Client: An isoleucine juts from a flavodoxin helix, between a proline and a glutamate. What does a minibinder need to cover that patch?

Flavodoxin target: MRRLLIVHHTPSPHMQEMFEAVVSGATDPEIEGVEVVRRPALTVSPIEMLEADGYLLGTPANLGYISGALKHAFDVCYYLCLDTTRGRSFGAYIHGNEGTEGAERAVDAITTGLGWVQAAETVVVMGKPSKADIEACWNLGATVAAQLMG

Starting binder: GEAEEIAAMARGLEGKSHEELAKMLVADVKQVDPPMQDEEKAARMLRYLDKFTPAQLRKKLARYRYHHQ

Folding the sequences together gives this model.
């Protein structure tokens, strides 16, 4: 059984809508042998980060950066995960109203430093998510989960 | 540089048992994210660390300490 860990900060209805679509894609019945575990970034533990075979990262882009909750999870876990988790797959979804570039750069910098492999293009949404945005979130979840099928 | 300092710190940990190194690493992680780690998660982490050799644990502990001092 492979484990996909969704580490997310979901403080808003827009993030909730995106998160639910990602979970729905990741749990598609056609994807076998993959356990989806979802954890709020504020409560994810270091051992959960170490045990995961792949990751999905969900964050708003408020104040020009990733959420403080997601940054804290990485502050605790980054140097513990380094080398040990190299080569594991990840994907990300980001929502913002005034700009998302800072959050995108932060996710990219952190995951590059960890040697994680991006399994799908980051889904970036400005403002109210469109139908196409929600479909992209579903596809993100499905794609990352499907990559873990052994 | 960083790599040399981490290597020196890891050499300073030679002679410690696997059990000692694993417990030291778990304790350091608890201190970085202290108040709400429960004993079940600590025990899971100790078991997870069984997969590493003492040399690997010395490096992990030294690197963690270097970046959290």
């Amino acid at each position: 059984m492979r484990r996909l860990l969704i580490v997310h900060h979901t403080p808003s209805p827009h993030m909730q809508e995106m998160f639910e679509a990602v979970v729905s894609g990741a749990t598609d019945p056609e994807i076998e042998g993959v356990e989806v575990v979802r954890r709020p970034a504020l409560t994810v533990s270091p051992i959960e980060m170490l045990e995961a075979d792949g990751y999905l990262l969900g964050t708003p882009a408020n104040l020009g950066y990733i959420s403080g909750a997601l940054k804290h999870a990485f502050d605790v876990c980054y140097y513990l995960c380094l080398d040990t988790t190299r080569g594991r797959s990840f994907g990300a979804y980001i929502h913002g109203n005034e700009g998302t570039e800072g959050a995108e750069r932060a996710v990219d910098a952190i995951t590059t430093g960890l040697g994680w492999v991006q399994a799908a293009e980051t889904v970036v949404v400005m403002g109210k998510p469109s139908k196409a945005d929600i479909e992209a979130c579903w596809n993100l979840g499905a794609t990352v989960a499907a990559q873990l099928m052994g | 540089g960083e790599a040399e300092e981490i290597a020196a710190m890891a050499r300073g940990l030679e002679g410690k048992s696997h059990e000692e190194l694993a417990k030291m690493l778990v304790a350091d992680v608890k201190q970085v994210d202290p108040p709400m780690q429960d004993e079940e998660k600590a025990a899971r982490m100790l078991r997870y660390l069984d997969k590493f050799t003492p040399a690997q644990l010395r490096k992990k502990l030294a690197r963690y300490r270097y970046h959290h001092q």

Consultant: That is target I47, which meets binder K41, R44, M45 and Y48. Every structure and change in binding here is computed, not measured. Each mutant is compared with the parent, the best design so far.

Client: Does R to Q at position 63 of the binder improve binding?

Consultant: No, it's predicted to be roughly neutral. Glutamine gives up target L82 and a salt bridge to D83, touching Y79 instead. New hydrogen bonds from binder K60 to the target backbone may compensate.

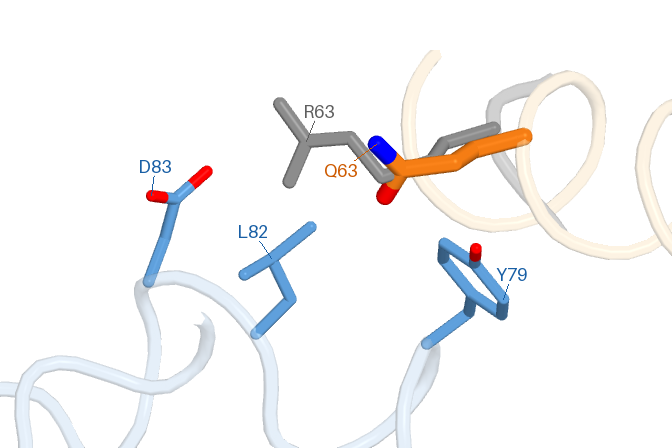
R to Q at position 63, old side chain gray and new orange, with target Y79, L82 and D83 in blue. These views use one predicted model apiece and draw its polar contacts as dashes; some don't hold up in repeat predictions, and the text doesn't count them.

Client: Say we engineer Y to S at position 48, K to R at 60 and Y to E at 64. Gain, loss or no real change?

Consultant: A predicted loss. The parent's tyrosines cover target I47, L50 and L80, and its lysine hydrogen-bonds to T84. Removing two rings probably costs nonpolar coverage, but the mutant cannot be placed reliably.

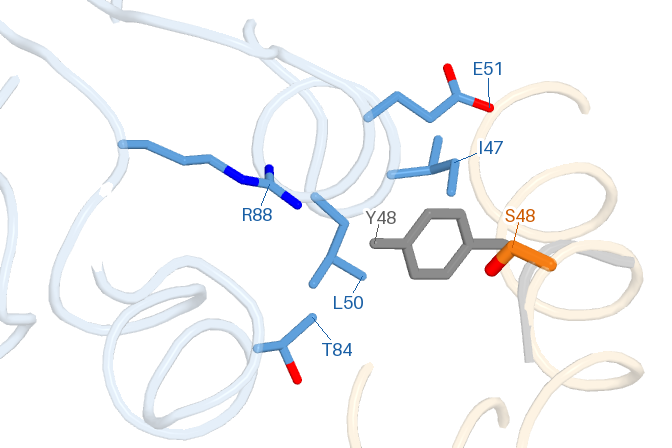
Y to S at position 48, overlaid on the parent's pose, near target I47, L50 and E51.

Client: Does binding rise after P to V at position 35?

Consultant: Yes, predicted binding rises sharply, making this the parent. Proline had no consistent contact, whereas valine rests against target T43 and S45. The binder loop may settle better there, although binder H68 loses a hydrogen bond.

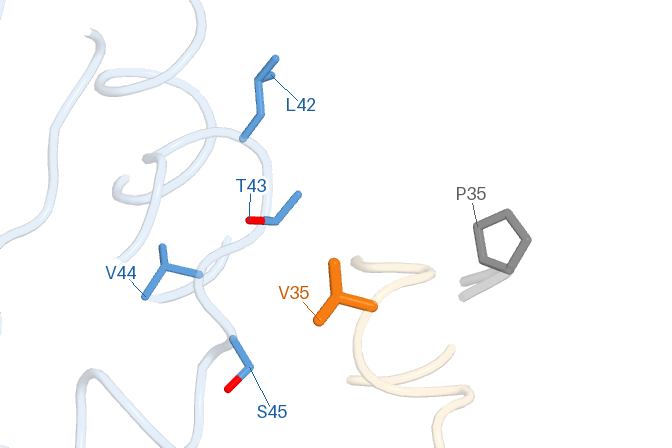
P to V at position 35, old binder overlaid on the new pose, near target T43 and S45.

Client: Would you keep or drop K to G at position 51?

Consultant: Either way; predicted binding hardly shifts. Neither residue at this helix position engages the target, and the parent stays.

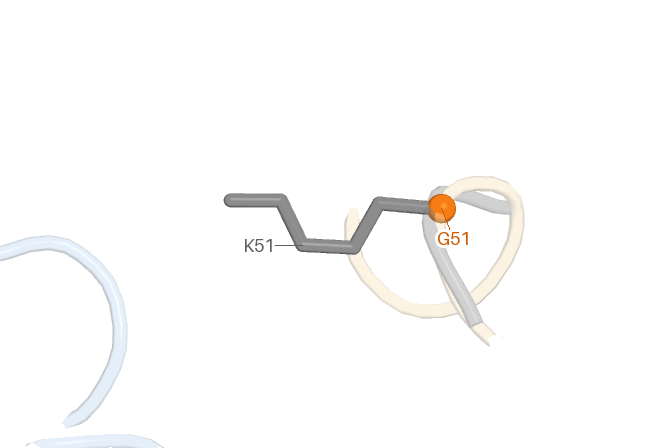
K to G at position 51, with no target residue nearby.

Client: Do V to K at position 32, Y to W at 48 and H to F at 67 improve binding?

Consultant: No, modelled binding worsens. Lysine only grazes target V76, where valine made a nonpolar match. Tryptophan loses tyrosine's hydrogen bond to the target L50 backbone, while phenylalanine still meets target Y79. No single swap can be blamed.

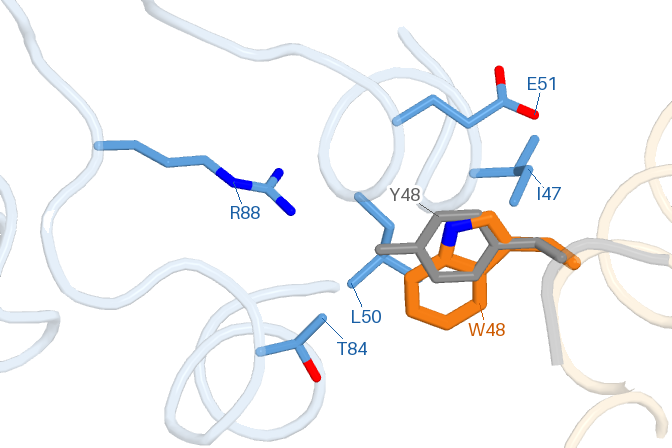
Y to W at position 48, near target I47, L50 and T84.

Client: Suppose we swap Y to I at position 64. Gain, loss or neither?

Consultant: No real change is predicted. Isoleucine keeps target L80 but loses Y79 and the hydrogen bond to V76's backbone. Covering the leucine may be enough here.

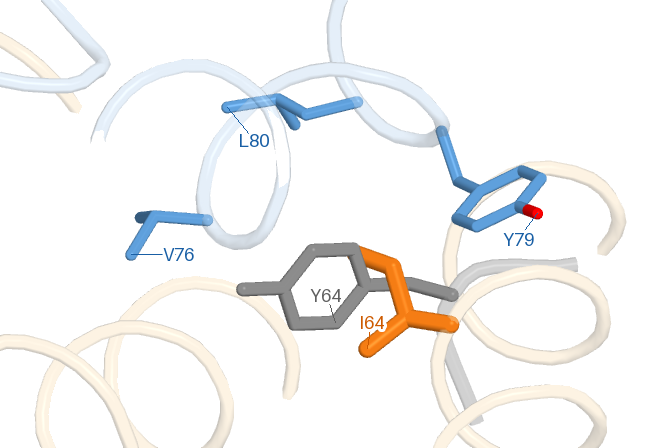
Y to I at position 64, beside target V76, Y79 and L80.

Client: Determine whether binding rises after M to A at position 45, Y to H at 64 and H to Y at 67.

Consultant: No, it's predicted to fall steeply, with no dependable bound arrangement. Binder M45 spans target I47 and L80, so short alanine could leave a hydrophobic gap. The other swaps, beside target Y79, may also contribute.

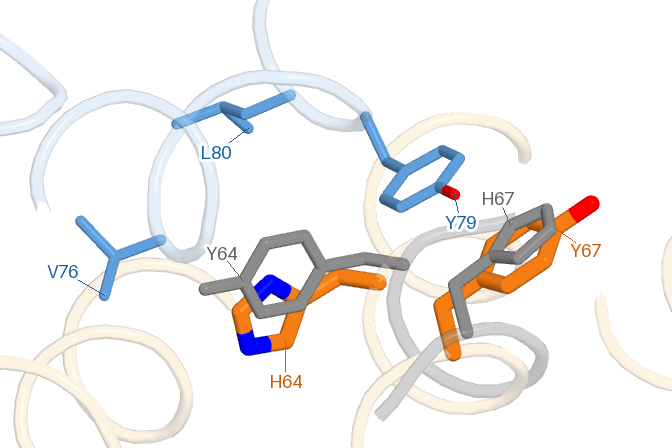
Y to H at position 64 and H to Y at 67, near target V76, Y79 and L80.

Client: Keep or drop D to N at position 33?

Consultant: Either way; expected binding is similar, so the parent stands. Asparagine retains target V76 and adds P46, but binder K60 and Y64 each lose an interaction.

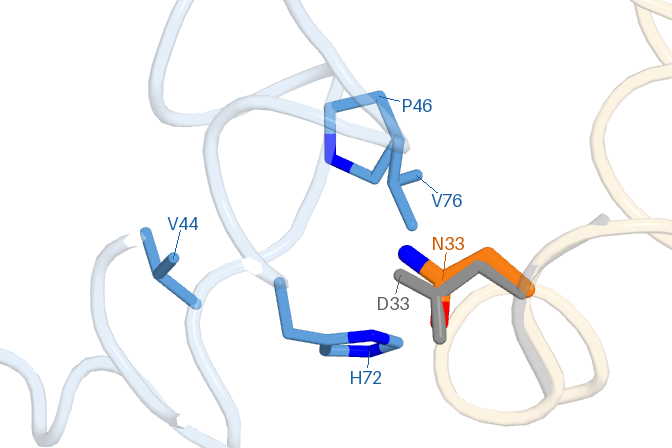
D to N at position 33, near target P46 and V76.

Client: Do G to R at position 12, D to S at 28 and K to R at 51 improve binding?

Consultant: Yes, in the prediction, and all three carry forward. None of these helix positions steadily touches the target before or after, so contacts don't explain the gain.

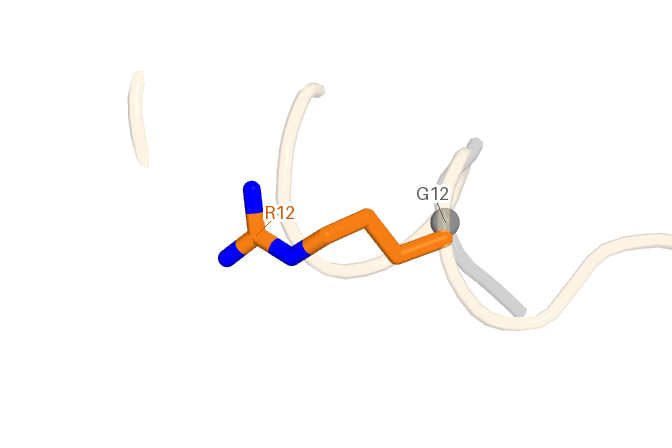
G to R at position 12, with no target residue nearby.

Client: Say we introduce M to Y at position 36, K to V at 41 and R to K at 44. Gain, loss or neither?

Consultant: A large predicted loss. Tyrosine still meets target P46, but valine loses target S45 and I47. Lysine only brushes I47 and lacks arginine's salt bridge to target E51. Uncovering I47 and unpairing that charge may both matter.

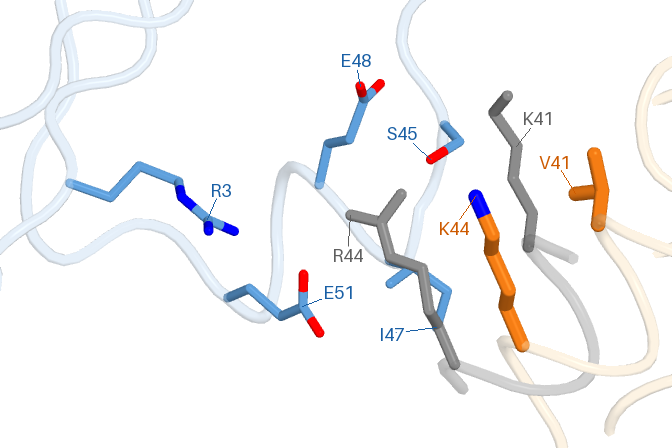
R to K at position 44 and K to V at 41, near target S45, I47 and E51.

Client: Does binding rise with Y to E at position 48?

Consultant: No, computed binding falls sharply. Glutamate still reaches target I47 and L50, but loses T84 and the hydrogen bonds to R88 and the L50 backbone. It also puts negative charge beside target E51, which probably repels it.

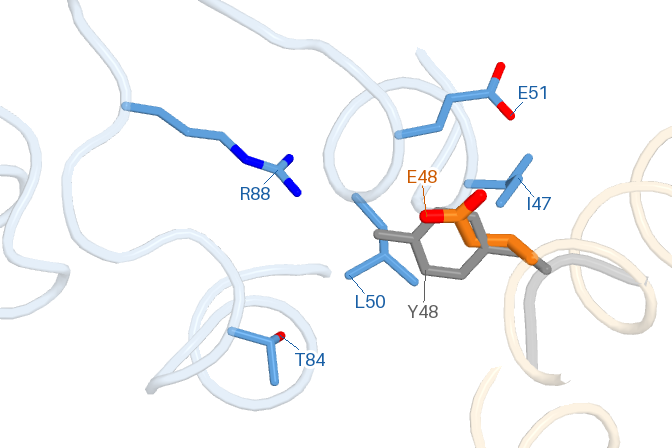
Y to E at position 48, near target L50, E51 and R88.

Client: Would you keep or drop D to S at position 33?

Consultant: Keep it; predicted binding improves, and it becomes the parent. Aspartate touched target P46 and V76, serine only P46, so contacts offer little explanation. Removing charge alone seems insufficient, since asparagine made no difference earlier.

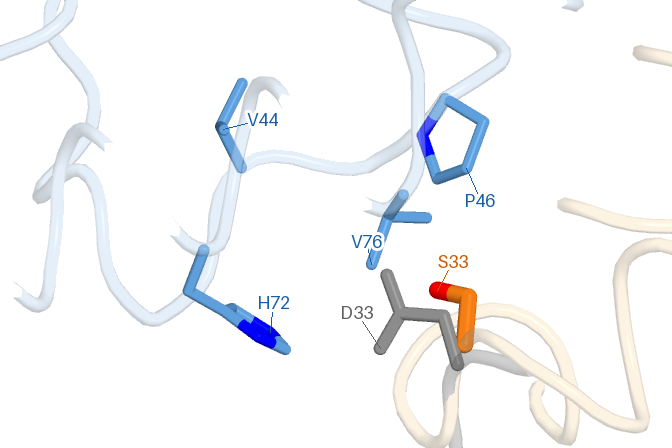
D to S at position 33, near target P46 and V76.

Client: Does Q to E at position 56 improve binding?

Consultant: No, it's roughly neutral in the model. Neither side chain makes lasting contact with the target from this helix position.

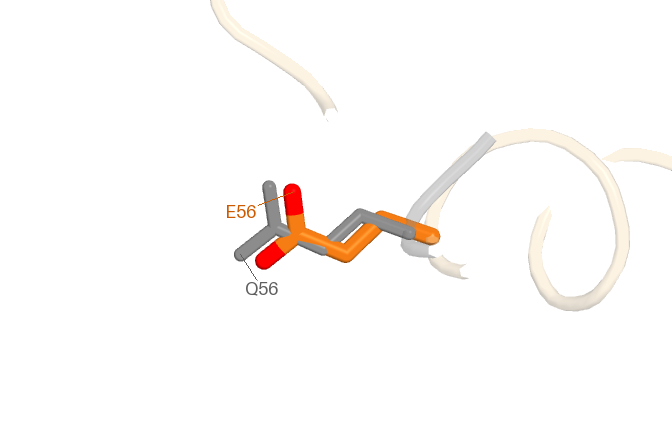
Q to E at position 56, with no target residue nearby.

Client: Suppose we make Y to F at position 48. Gain, loss or neither?

Consultant: No real change is expected. Phenylalanine loses the hydrogen bonds but still lies against target I47, L50, E51 and T84. The ring apparently matters more than the hydroxyl. The parent keeps tyrosine.

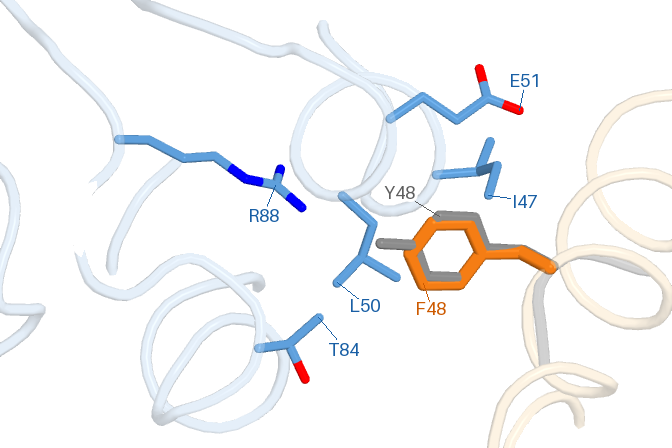
Y to F at position 48, near target I47, L50 and R88.

Client: Determine whether binding rises after V to P at position 35.

Consultant: No, predicted binding stays flat, and valine remains. Proline now touches target T43 and S45 as valine does, plus V44. Either seems to fit in this parent, so valine's side chain alone doesn't explain its earlier large gain.

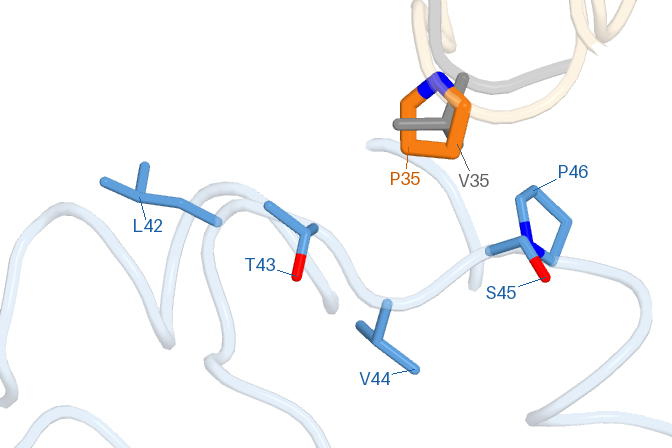
V to P at position 35, beside target T43, V44 and S45.

Client: Keep or drop the mutant with S to Q at position 33, V to K at 35 and Y to Q at 48?

Consultant: Drop it; predicted binding suffers badly, and its placement is uncertain. The parent's loop residues cover target P46, T43 and S45, and its tyrosine covers I47 and L50. Flexible polar replacements may fit poorly, but their effects can't be separated.

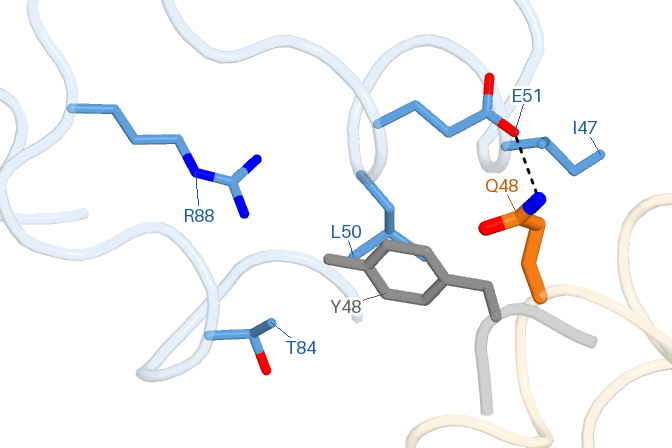
Y to Q at position 48, near target I47, L50 and E51.

Client: Does M to Y at position 36 alone improve binding?

Consultant: No, it makes predicted binding worse. Tyrosine keeps target P46 and adds S45, but binder S33 loses P46, and binder V35 loses target T43 and S45. The rigid ring may displace its loop neighbours.

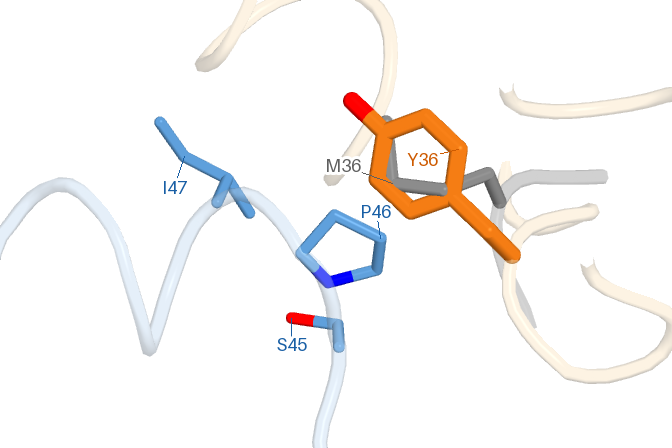
M to Y at position 36, beside target S45 and P46.

Client: Say we combine M to Y at position 36, K to Y at 41 and H to W at 67. Gain, loss or neither?

Consultant: A large loss is predicted. Binder Y36 spreads from target P46 to H72 and V76 and hydrogen-bonds to V44's backbone, while the other two positions keep their partners. Yet binder V29 loses target L80, and binder V35 loses target T43. The added bulk may disturb the surrounding fit.

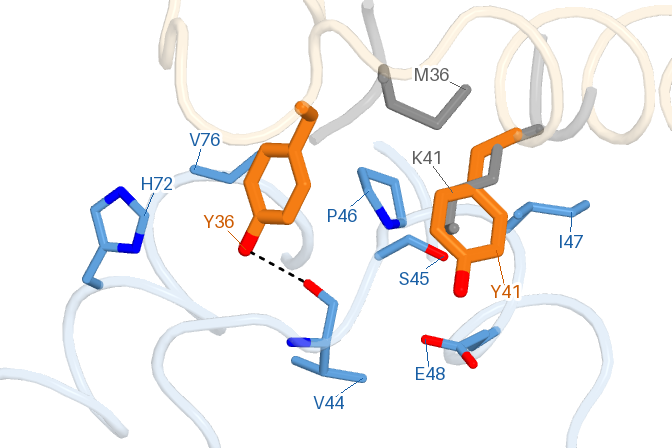
M to Y at position 36 and K to Y at 41, near target V44, P46 and I47.

Client: Does binding rise after V to R at position 29?

Consultant: No, modelled binding falls steeply. Valine bridges target P46 and L80; arginine keeps only P46, and binder V35 leaves target T43 and S45. A long, charged side chain probably suits this nonpolar spot poorly.

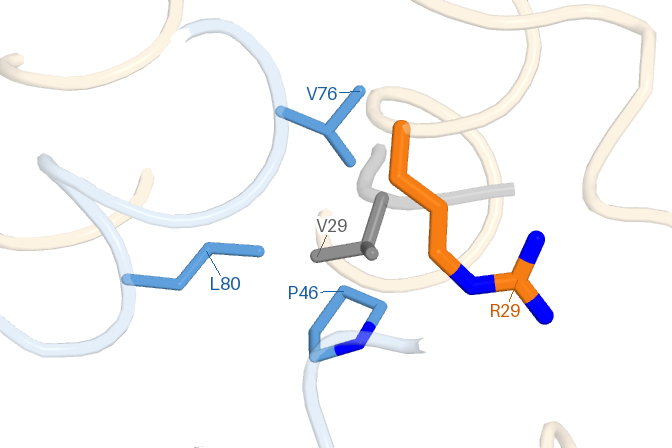
V to R at position 29, near target P46, V76 and L80.

Client: Which design comes out best?

Consultant: The one with G to R at position 12, D to S at 28, D to S at 33, P to V at 35 and K to R at 51. It is predicted to bind far better than the start, with a confidently modelled interface.

Final binder: GEAEEIAAMARRLEGKSHEELAKMLVASVKQVSPVMQDEEKAARMLRYLDRFTPAQLRKKLARYRYHHQ

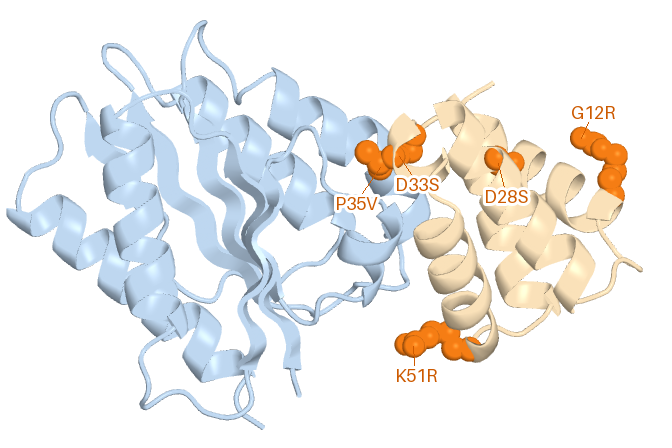
The final complex, target pale blue and binder pale orange, with changed side chains as orange spheres.

Client: So what does this target want?

Consultant: The predictions favor nonpolar coverage of target P46, I47, L50, V76 and L80. On the binder, single swaps support compact valine at 29, flexible methionine at 36, tyrosine or phenylalanine at 48, and tyrosine or isoleucine at 64. The loop fares well with serine at 33 and, in the final design, valine or proline at 35.

Combined swaps suggest, less firmly, keeping binder V32 and M45 for hydrophobic contact, K41 and R44 to flank target I47, with the arginine pairing with target E51, and binder K60 for hydrogen bonds. The predictions disfavor glutamate at binder position 48, arginine at 29 and a bulky ring at 36, even when that ring adds contacts of its own.